# A nanobody against a Gp49/Sf6 Gp66 family protein

The starting design is a 126-residue nanobody that sets all three CDR loops against two helices and a strand of its target, an N4 Gp49/Sf6 Gp66 family protein from Paraburkholderia acidiphila.

Target sequence: MTITEKRMEGANLEPQPYVSLADVQREIRSVHYFTAYDGVRGSTPPGLRSYVPRQALKAVTFCVLELRNGFIVTGESVCARDDAFDDEKGRAHALERAMEKLTGYVIYAWKSAQS

Starting nanobody: QVQLVESGGGLVQAGGSLRLSCAVSGRTSGVLAMGWFRQAPGKEREFVATIRWGDGSTLYADSVKGRFTISRDTAKNMVFLQMNSLKIEDTALYYCAVMFSINPDELTDPSKVNYWGQGTQVTVSS

Folding the sequences together gives this model.
Amino acid sequence: MTITEKRMEGANLEPQPYVSLADVQREIRSVHYFTAYDGVRGSTPPGLRSYVPRQALKAVTFCVLELRNGFIVTGESVCARDDAFDDEKGRAHALERAMEKLTGYVIYAWKSAQS
Amino acid sequence: QVQLVESGGGLVQAGGSLRLSCAVSGRTSGVLAMGWFRQAPGKEREFVATIRWGDGSTLYADSVKGRFTISRDTAKNMVFLQMNSLKIEDTALYYCAVMFSINPDELTDPSKVNYWGQGTQVTVSS
Repeated sequence: MTITEKRMEGANLEPQPYVSLADVQREIRSVHYFTAYDGVRGSTPPGLRSYVPRQALKAVTFCVLELRNGFIVTGESVCARDDAFDDEKGRAHALERAMEKLTGYVIYAWKSAQS
Repeated sequence: QVQLVESGGGLVQAGGSLRLSCAVSGRTSGVLAMGWFRQAPGKEREFVATIRWGDGSTLYADSVKGRFTISRDTAKNMVFLQMNSLKIEDTALYYCAVMFSINPDELTDPSKVNYWGQGTQVTVSS
């Protein structure tokens, strides 16, 4: 996402740069992915060690963005069904959702700083 | 749904230079890093260089440090690889790559690449 810089006629002011995709990404300290399957498996009590979560839970993917200021932004996706299940696709959609949220936060912060 | 188009490969004498280009298009909001990997005949695809899209920080394979430079143009959605002091050992098919991560161990591992280009051939002759 690139925001156009415009010269303001008659006002002799340079327009403030808008938030770019690179600006949003600079806020990220780290990126983490896991599925609902991973979460259930990791929280399974030792007495239920033989229990294996349902494979269908792999269709739910989470993305966690840790920001440089310590804030956490998450995104998730649910893959429609079996023949479309793909770890890579799930991660891509979850990341997209997290990035949409982060972009909104960064734009709001940018706008607030101008007032 | 990211598409990658490489260009700039070719035949060059040892000691020469080439500049590879890669344009990225499609759903690019999740492109957190881009890079170059290469594959010589009979060998596995190996890491060459990556650049983080947000802050421009870079990682290089030891074999190319000081000779190759990766750079990006965020306005044009392009990444470049300037290859100087080319050696016969640099002969390979060079692939542009997109990663949905900024974590260092995921930027140097071919199994973690999310999208690959078609590759552009670099051939270094004596």

Numbering is sequential along each chain, not by an antibody scheme. All structures and effects here come from computation, and none has been measured.

In CDR1, Arg27 forms a salt bridge with target Glu96, the Val31 backbone hydrogen-bonds to target Gln25, and Leu32 lies against target Gln25 and Leu95. CDR2 meets the helix carrying target Gln25 and Arg26, and reaches target Arg68. CDR3 runs along the strand, with Phe100 and Asn114 also engaging the other helix. Each mutant is built on, and compared with, the best design so far, the template.

## S29A

Binder Ser29, in CDR1, only grazes target Leu21, Gln25, Glu96 and Met99. With S29A in place, predicted binding is about the same as for the template. Alanine keeps these faint contacts except the one to Glu96, so the hydroxyl probably contributes little. Ser29 stays.

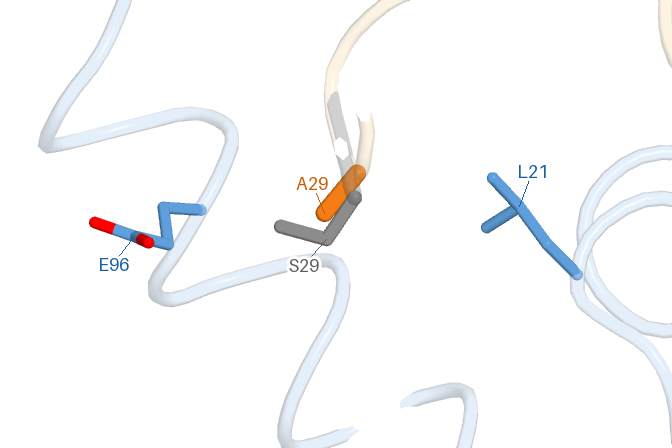
S29A near target Leu21 and Glu96, with the old side chain gray, the new one orange and target residues blue. These views use one predicted model apiece and draw its polar contacts as dashes; the discussion ignores those that don't recur across predictions.

## S29F and N103D

The same serine becomes phenylalanine, while Asn103 in CDR3, which hydrogen-bonds to the backbone of target Val31, becomes aspartate. Predicted binding moves downward, and the mutant has no reliable placement. The ring may be too bulky, or aspartate may fail because it cannot donate a hydrogen bond as the amide can. Neither swap is kept.

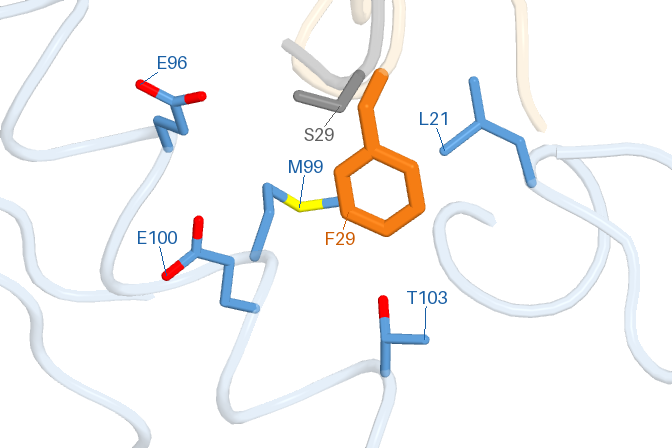
S29F laid onto the template's pose, near target Leu21, Glu96 and Met99.

## I102Y

Binder Ile102, in CDR3, rests on target Ile28, just before the strand. For I102Y, computed binding is lower. Tyrosine hydrogen-bonds to the backbone of target Gln25 and covers Ile28, Arg29 and Val31, and binder Glu106 gains a salt bridge to target Arg91. These added contacts do not explain the loss, and the template is unchanged.

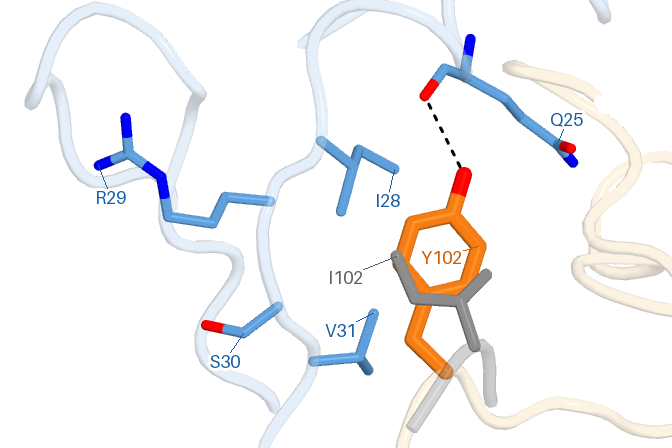
I102Y with target Gln25, Ile28, Arg29, Ser30 and Val31.

## I102V

This time the isoleucine on target Ile28 is shortened by one carbon. Predicted affinity after I102V stands above that of the template. Valine lies against target Ser30 instead, and binder Asn103 now does too. A smaller branched side chain plausibly lets CDR3 settle closer along the strand. This mutant becomes the template.

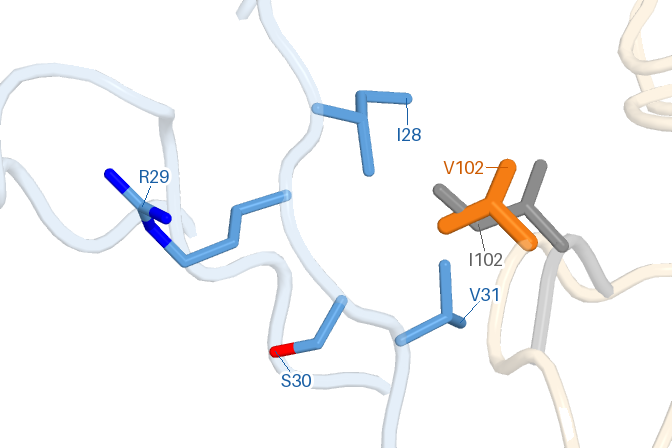
I102V beside target Ile28, Arg29, Ser30 and Val31.

## F100Q and V102Y

Binder Phe100 makes a backbone hydrogen bond to target Tyr33 and lies on Ala92 and Leu95, while Val102 touches target Ser30. With both swaps in place, modelled binding is weaker than the template's. Gln100 keeps the same partners, though a polar amide should suit that greasy patch less well. Tyr102 again reaches target Gln25, and binder Asn103 loses its hold on the strand. Either swap could be responsible, and both are dropped.

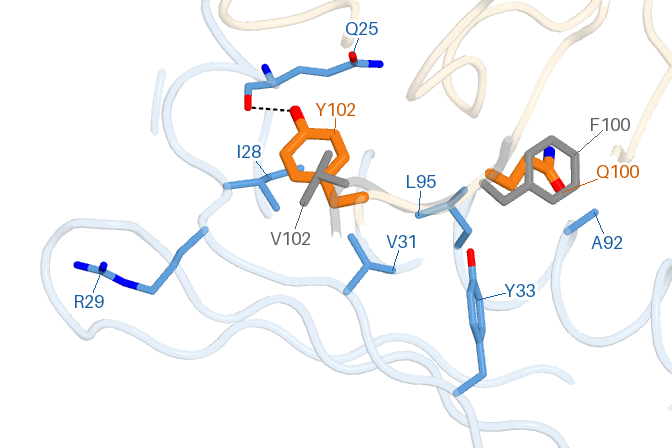
F100Q and V102Y with target Gln25, Ile28, Val31, Tyr33, Ala92 and Leu95.

## S29L, G54I and D55F

Alongside the lightly engaged Ser29, two CDR2 residues change. Gly54 hydrogen-bonds through its backbone to target Gln25 and Arg26, and Asp55 leans on target Arg26 and pairs with Arg68. Predicted binding falls steeply, leaving no dependable pose. Crowding at the glycine and loss of the charge pair are both plausible causes. The template stands.

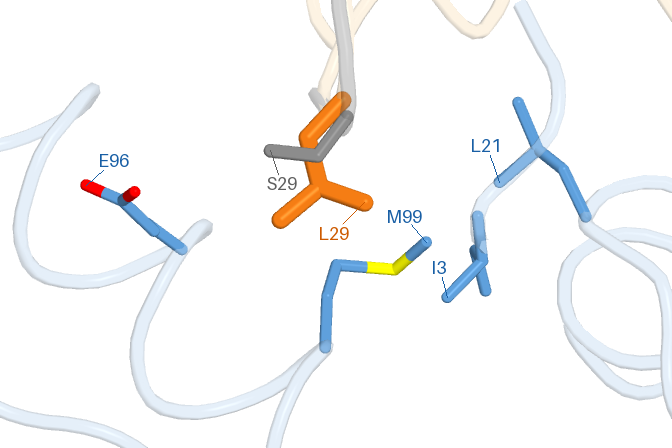
S29L among target Ile3, Leu21, Glu96 and Met99.

## L32N and G54F

Binder Leu32 spans target Gln25 and Leu95, one on each helix, and Gly54 holds its backbone against the first of those helices. For this pair, computed binding is far lower, and the mutant cannot be placed with confidence. Asparagine gives up a hydrophobic contact and phenylalanine adds bulk where the chains come close, so either could do the damage. Both are discarded.

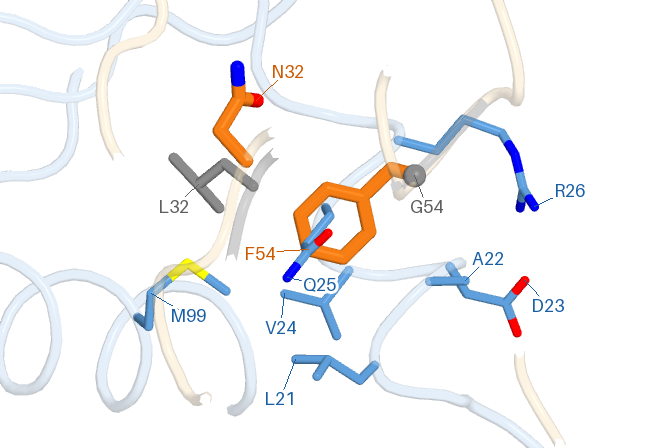
G54F and L32N laid onto the template's pose, near target Leu21, Ala22, Gln25, Arg26 and Met99.

## G54A and V102I

Gly54, bonded to target Gln25 and Arg26, gains just a methyl group, and Val102, on target Ser30, reverts to isoleucine. Predicted affinity stands far below the template's. Ala54 presses on both helix residues but keeps only the Arg26 hydrogen bond, binder Asp55 loses its salt bridge, and Ile102 returns to target Ile28.

This mutant is simply the starting design plus G54A. Since the start trails the template by less, even a methyl at position 54 appears costly, perhaps by pushing CDR2 off the helix. Neither swap is kept.

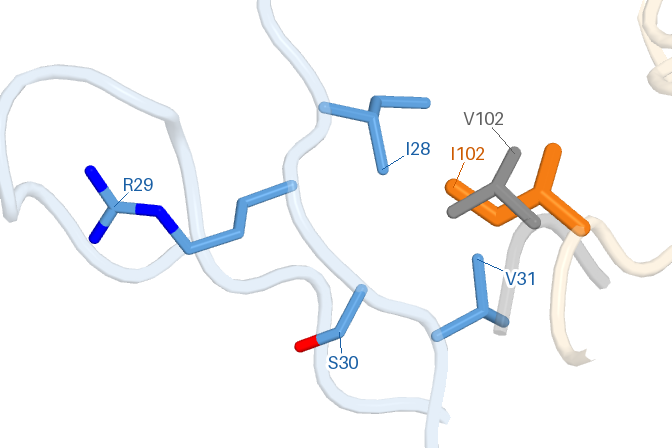
V102I next to target Ile28, Arg29, Ser30 and Val31.

## D55F, V102F and N103P

Binder Asp55 contacts target Arg26 and Arg68, Val102 and Asn103 both touch target Ser30, and Asn103 bonds to the strand backbone. With these three swaps, binding is predicted to be much weaker, and no credible pose emerges. A charge pair and a hydrogen-bonding amide go at once, while proline constrains the loop, so the cause cannot be singled out. The template stays.

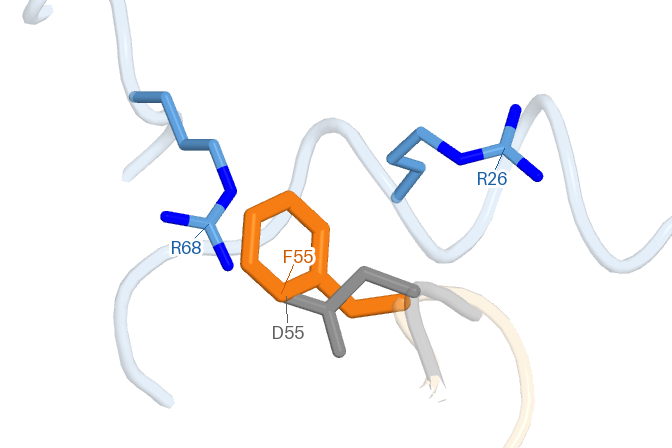
D55F laid onto the template's pose, beside target Arg26 and Arg68.

## S29V and W53L

Ser29 still only skims the two helices, and Trp53 in CDR2 lies against target Gln25. The pair moves predicted binding upward. Val29 rests on target Glu96, Leu53 just brushes target Ala22 and Gln25, and binder Leu32 extends its contacts to target Ile28 and Met99. Closer seating of CDR1 may outweigh the Asp55 salt bridge, which is lost here. The swaps share the credit and enter the template together.

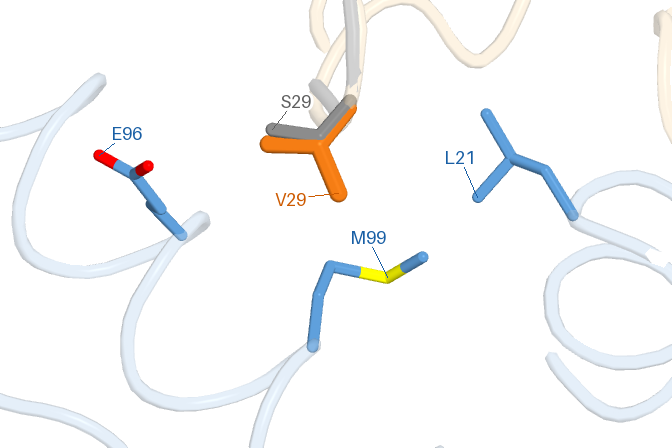
S29V with target Leu21, Glu96 and Met99.

## G30L

Binder Gly30, in CDR1, makes only glancing contact with target Leu95. For G30L, computed binding is far lower. The nanobody shifts, with Leu30 against target Gln25, Val31 and Leu95 and its backbone bonded to Tyr33. Binder Arg27 and Val29 lose target Glu96, and binder Val31 loses its bond to target Gln25. In this version of the loop, leucine seems to find room only by displacing existing anchors. Gly30 stays.

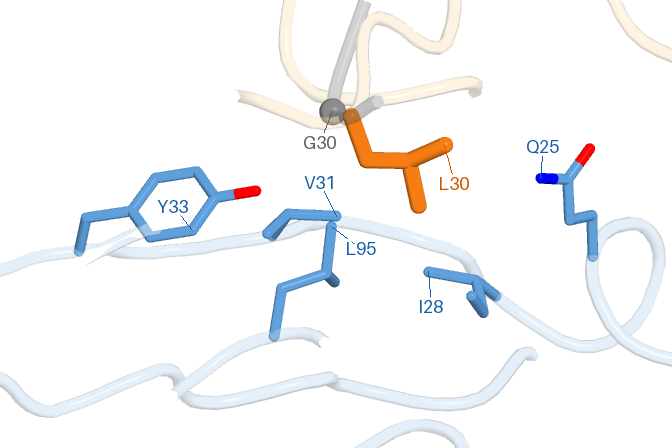
G30L, with the old binder laid onto the new pose, among target Gln25, Ile28, Val31, Tyr33 and Leu95.

## S101L

Ser101, in CDR3, is in marginal contact with target Val31. Modelled affinity after S101L stands below the template's. Leucine reaches target Tyr33, but binder Asn103 loses both its strand contacts and binder Leu32 leaves target Ile28. The extra bulk probably lifts the neighbouring stretch of loop, and the swap is dropped.

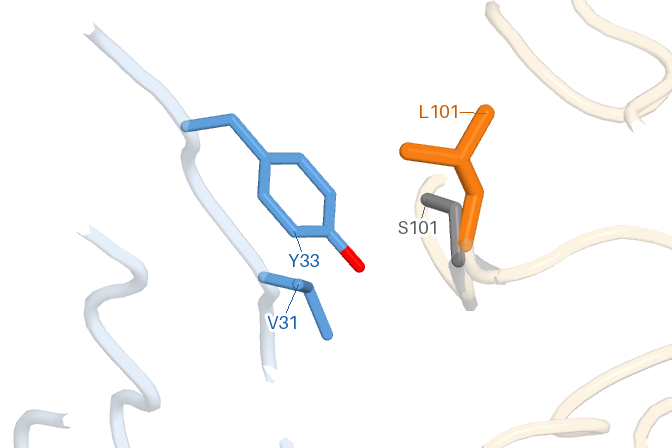
S101L beside target Val31 and Tyr33.

## L32E, G54R and N103T

Binder Leu32 now touches target Gln25, Ile28, Leu95 and Met99, Gly54 bonds to the first helix, and Asn103 bonds to the strand. With all three replaced, predicted binding is far weaker and the pose is uncertain. Glutamate would bury a charge among hydrophobic residues, arginine would crowd target Arg26 with like charge, and threonine may not reach the strand. Any of these could suffice, and none is kept.

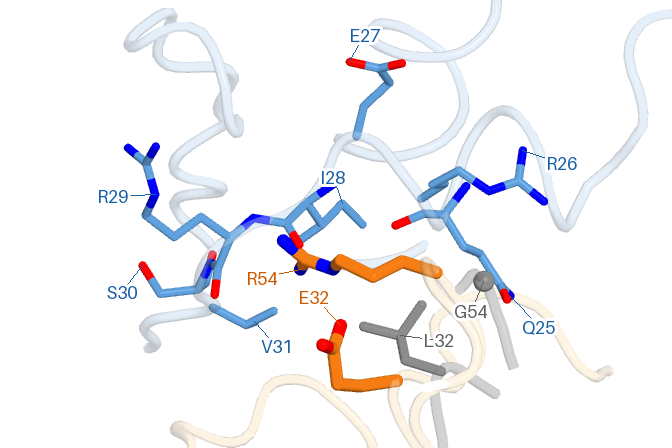
G54R and L32E laid onto the template's pose, along target Gln25 through Val31.

## G30D, F100L and Y115L

Binder Gly30 grazes target Leu95, Phe100 sits on target Ala92 and Leu95 while bonding to Tyr33, and Tyr115 in CDR3 has no lasting contact. Computed binding goes down. The nanobody shifts again, with Asp30 hydrogen-bonding to target Tyr33 and Leu100 leaving the helix for the strand. Leu115 stays out of contact. The same CDR1 anchors are lost as with G30L, which hints at position 30 without isolating it. The template is unchanged.

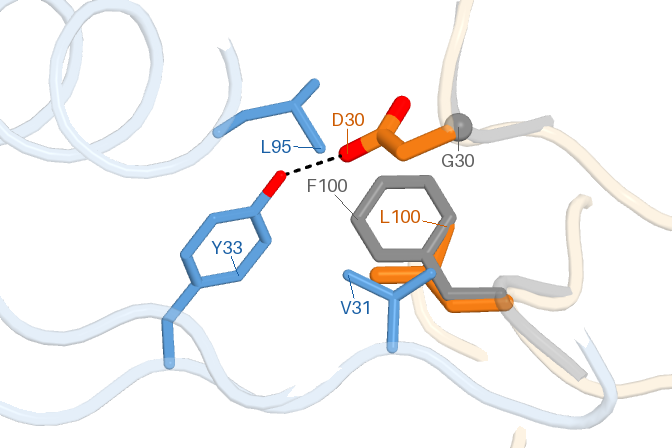
F100L and G30D, with the old binder laid onto the new pose, near target Val31, Tyr33 and Leu95.

## F100D and S101Q

Phe100 covers target Ala92 and Leu95, and its neighbour Ser101 skims target Val31. For these swaps, predicted binding is lower. Asp100 keeps the backbone bond to target Tyr33 and gains a salt bridge to Arg91, but leaves the hydrophobic patch, while Gln101 makes only light contacts. Binder Leu32 and Gly54 also lose partners. The new charge pair apparently cannot repay the lost packing, and both swaps are dropped.

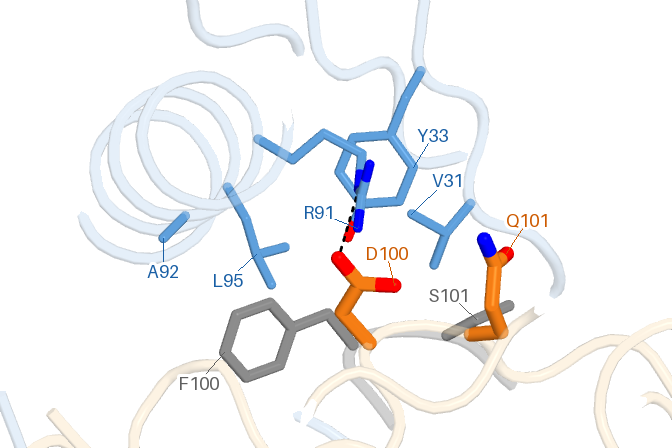
F100D and S101Q with target Val31, Tyr33, Arg91, Ala92 and Leu95.

## V31L and G54W

Binder Val31 and Gly54 both hydrogen-bond through their backbones to target Gln25, and Gly54 also to Arg26. Computed affinity after these swaps stands far below the template's, with no trustworthy pose. Tryptophan is the likelier culprit, given the other mutants at position 54, but V31L is never tested alone. Neither is kept.

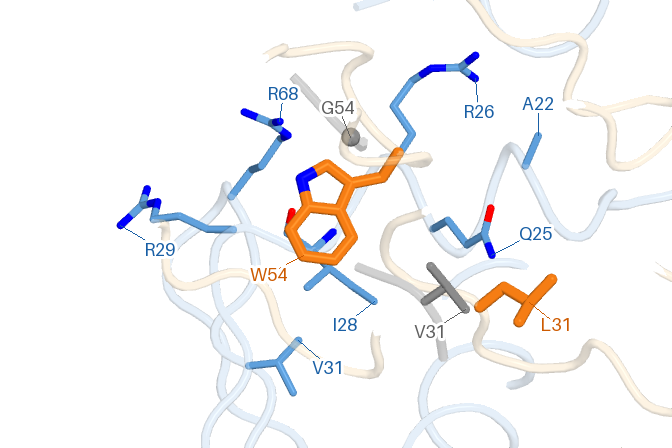
G54W and V31L near target Ala22, Gln25, Arg26, Ile28 and Arg68.

## V29I, G30L and K112R

Binder Val29 rests on target Glu96, Gly30 grazes target Leu95, and Lys112 in CDR3 makes no persistent contact. With these swaps in place, predicted binding is stronger than the template's. Ile29 reaches target Glu96 and Met99, Leu30 lies along target Ala92, Leu95 and Glu96, and the Asp55 salt bridge returns. Arg112 stays clear of the target.

The leucine that displaced the nanobody on its own now fits along the helix. Ile29 may steer it there, though a contribution from Arg112 cannot be excluded. All three enter the template.

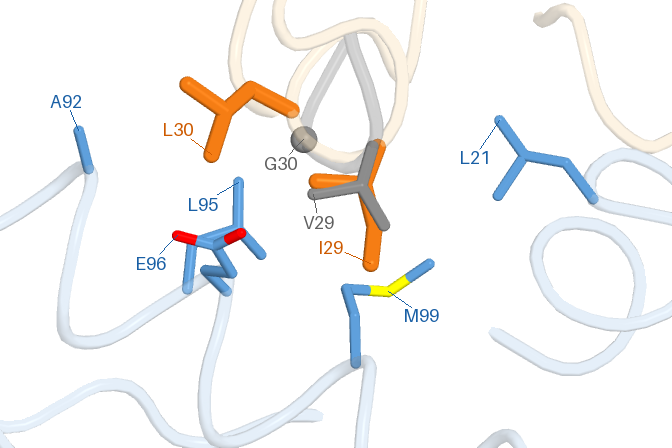
V29I and G30L against target Leu21, Ala92, Leu95, Glu96 and Met99.

## R27S and E106F

Binder Arg27 pairs with target Glu96, while Glu106 in CDR3 just brushes target Val31. Predicted binding declines. Neither new residue holds a steady contact, and binder Ile29 also loses target Glu96. The salt bridge probably helps pin CDR1 to the helix, although E106F may share the blame. Both swaps are dropped.

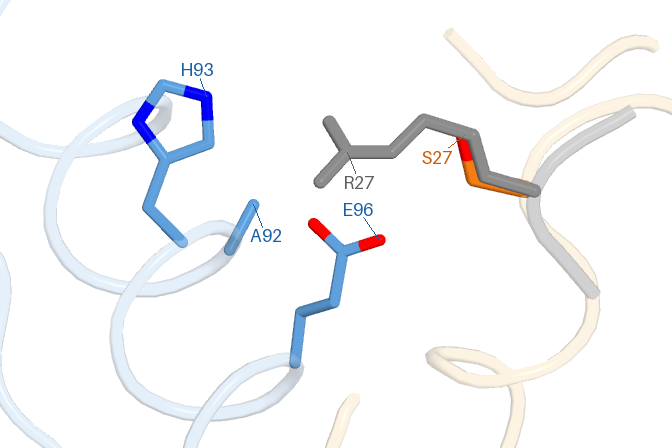
R27S beside target Ala92, His93 and Glu96.

## The final design

The best design carries S29I, G30L, W53L, I102V and K112R. It is predicted to bind far better than the start, with a confidently modelled interface.

Final nanobody: QVQLVESGGGLVQAGGSLRLSCAVSGRTILVLAMGWFRQAPGKEREFVATIRLGDGSTLYADSVKGRFTISRDTAKNMVFLQMNSLKIEDTALYYCAVMFSVNPDELTDPSRVNYWGQGTQVTVSS

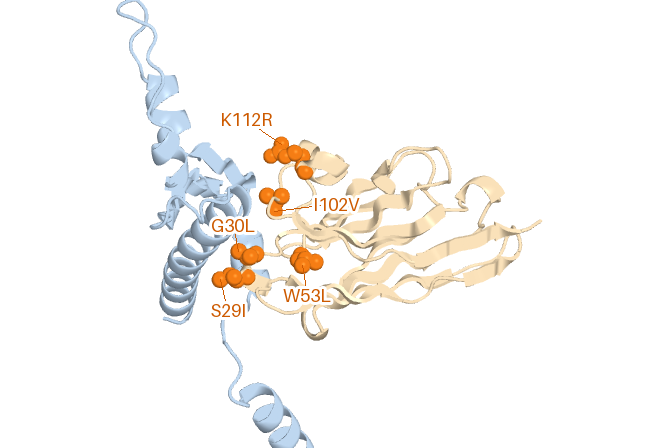
The final complex, with the target pale blue, the binder pale orange and side chains that differ from the start as orange spheres.

## What this target wants

The predictions favor a hydrophobic CDR1 laid along target Ala92, Leu95, Glu96 and Met99. Binder Ile29 and Leu30 cover this face, Leu32 bridges to the other helix, and Arg27 supplies a positive charge for target Glu96. Leucine at position 30 is favored only in the company of Ile29 and Arg112.

At target Gln25 and Arg26, they favor close backbone hydrogen bonds from binder Val31 and Gly54. Every mutant that replaces this glycine fares far worse, although each carries other swaps too. Binder Asp55 suits target Arg68, but one gain comes despite losing that bridge.

Along the strand, they favor an aromatic Phe100 that also covers the adjacent helix, a small Ser101, a compact Val102 and the hydrogen-bonding amide of Asn103. They disfavor bulk at binder positions 54, 101 and 102 and, on evidence from combined swaps only, polar or charged side chains at 32 and 100. New contacts tend not to help when they displace the existing anchors.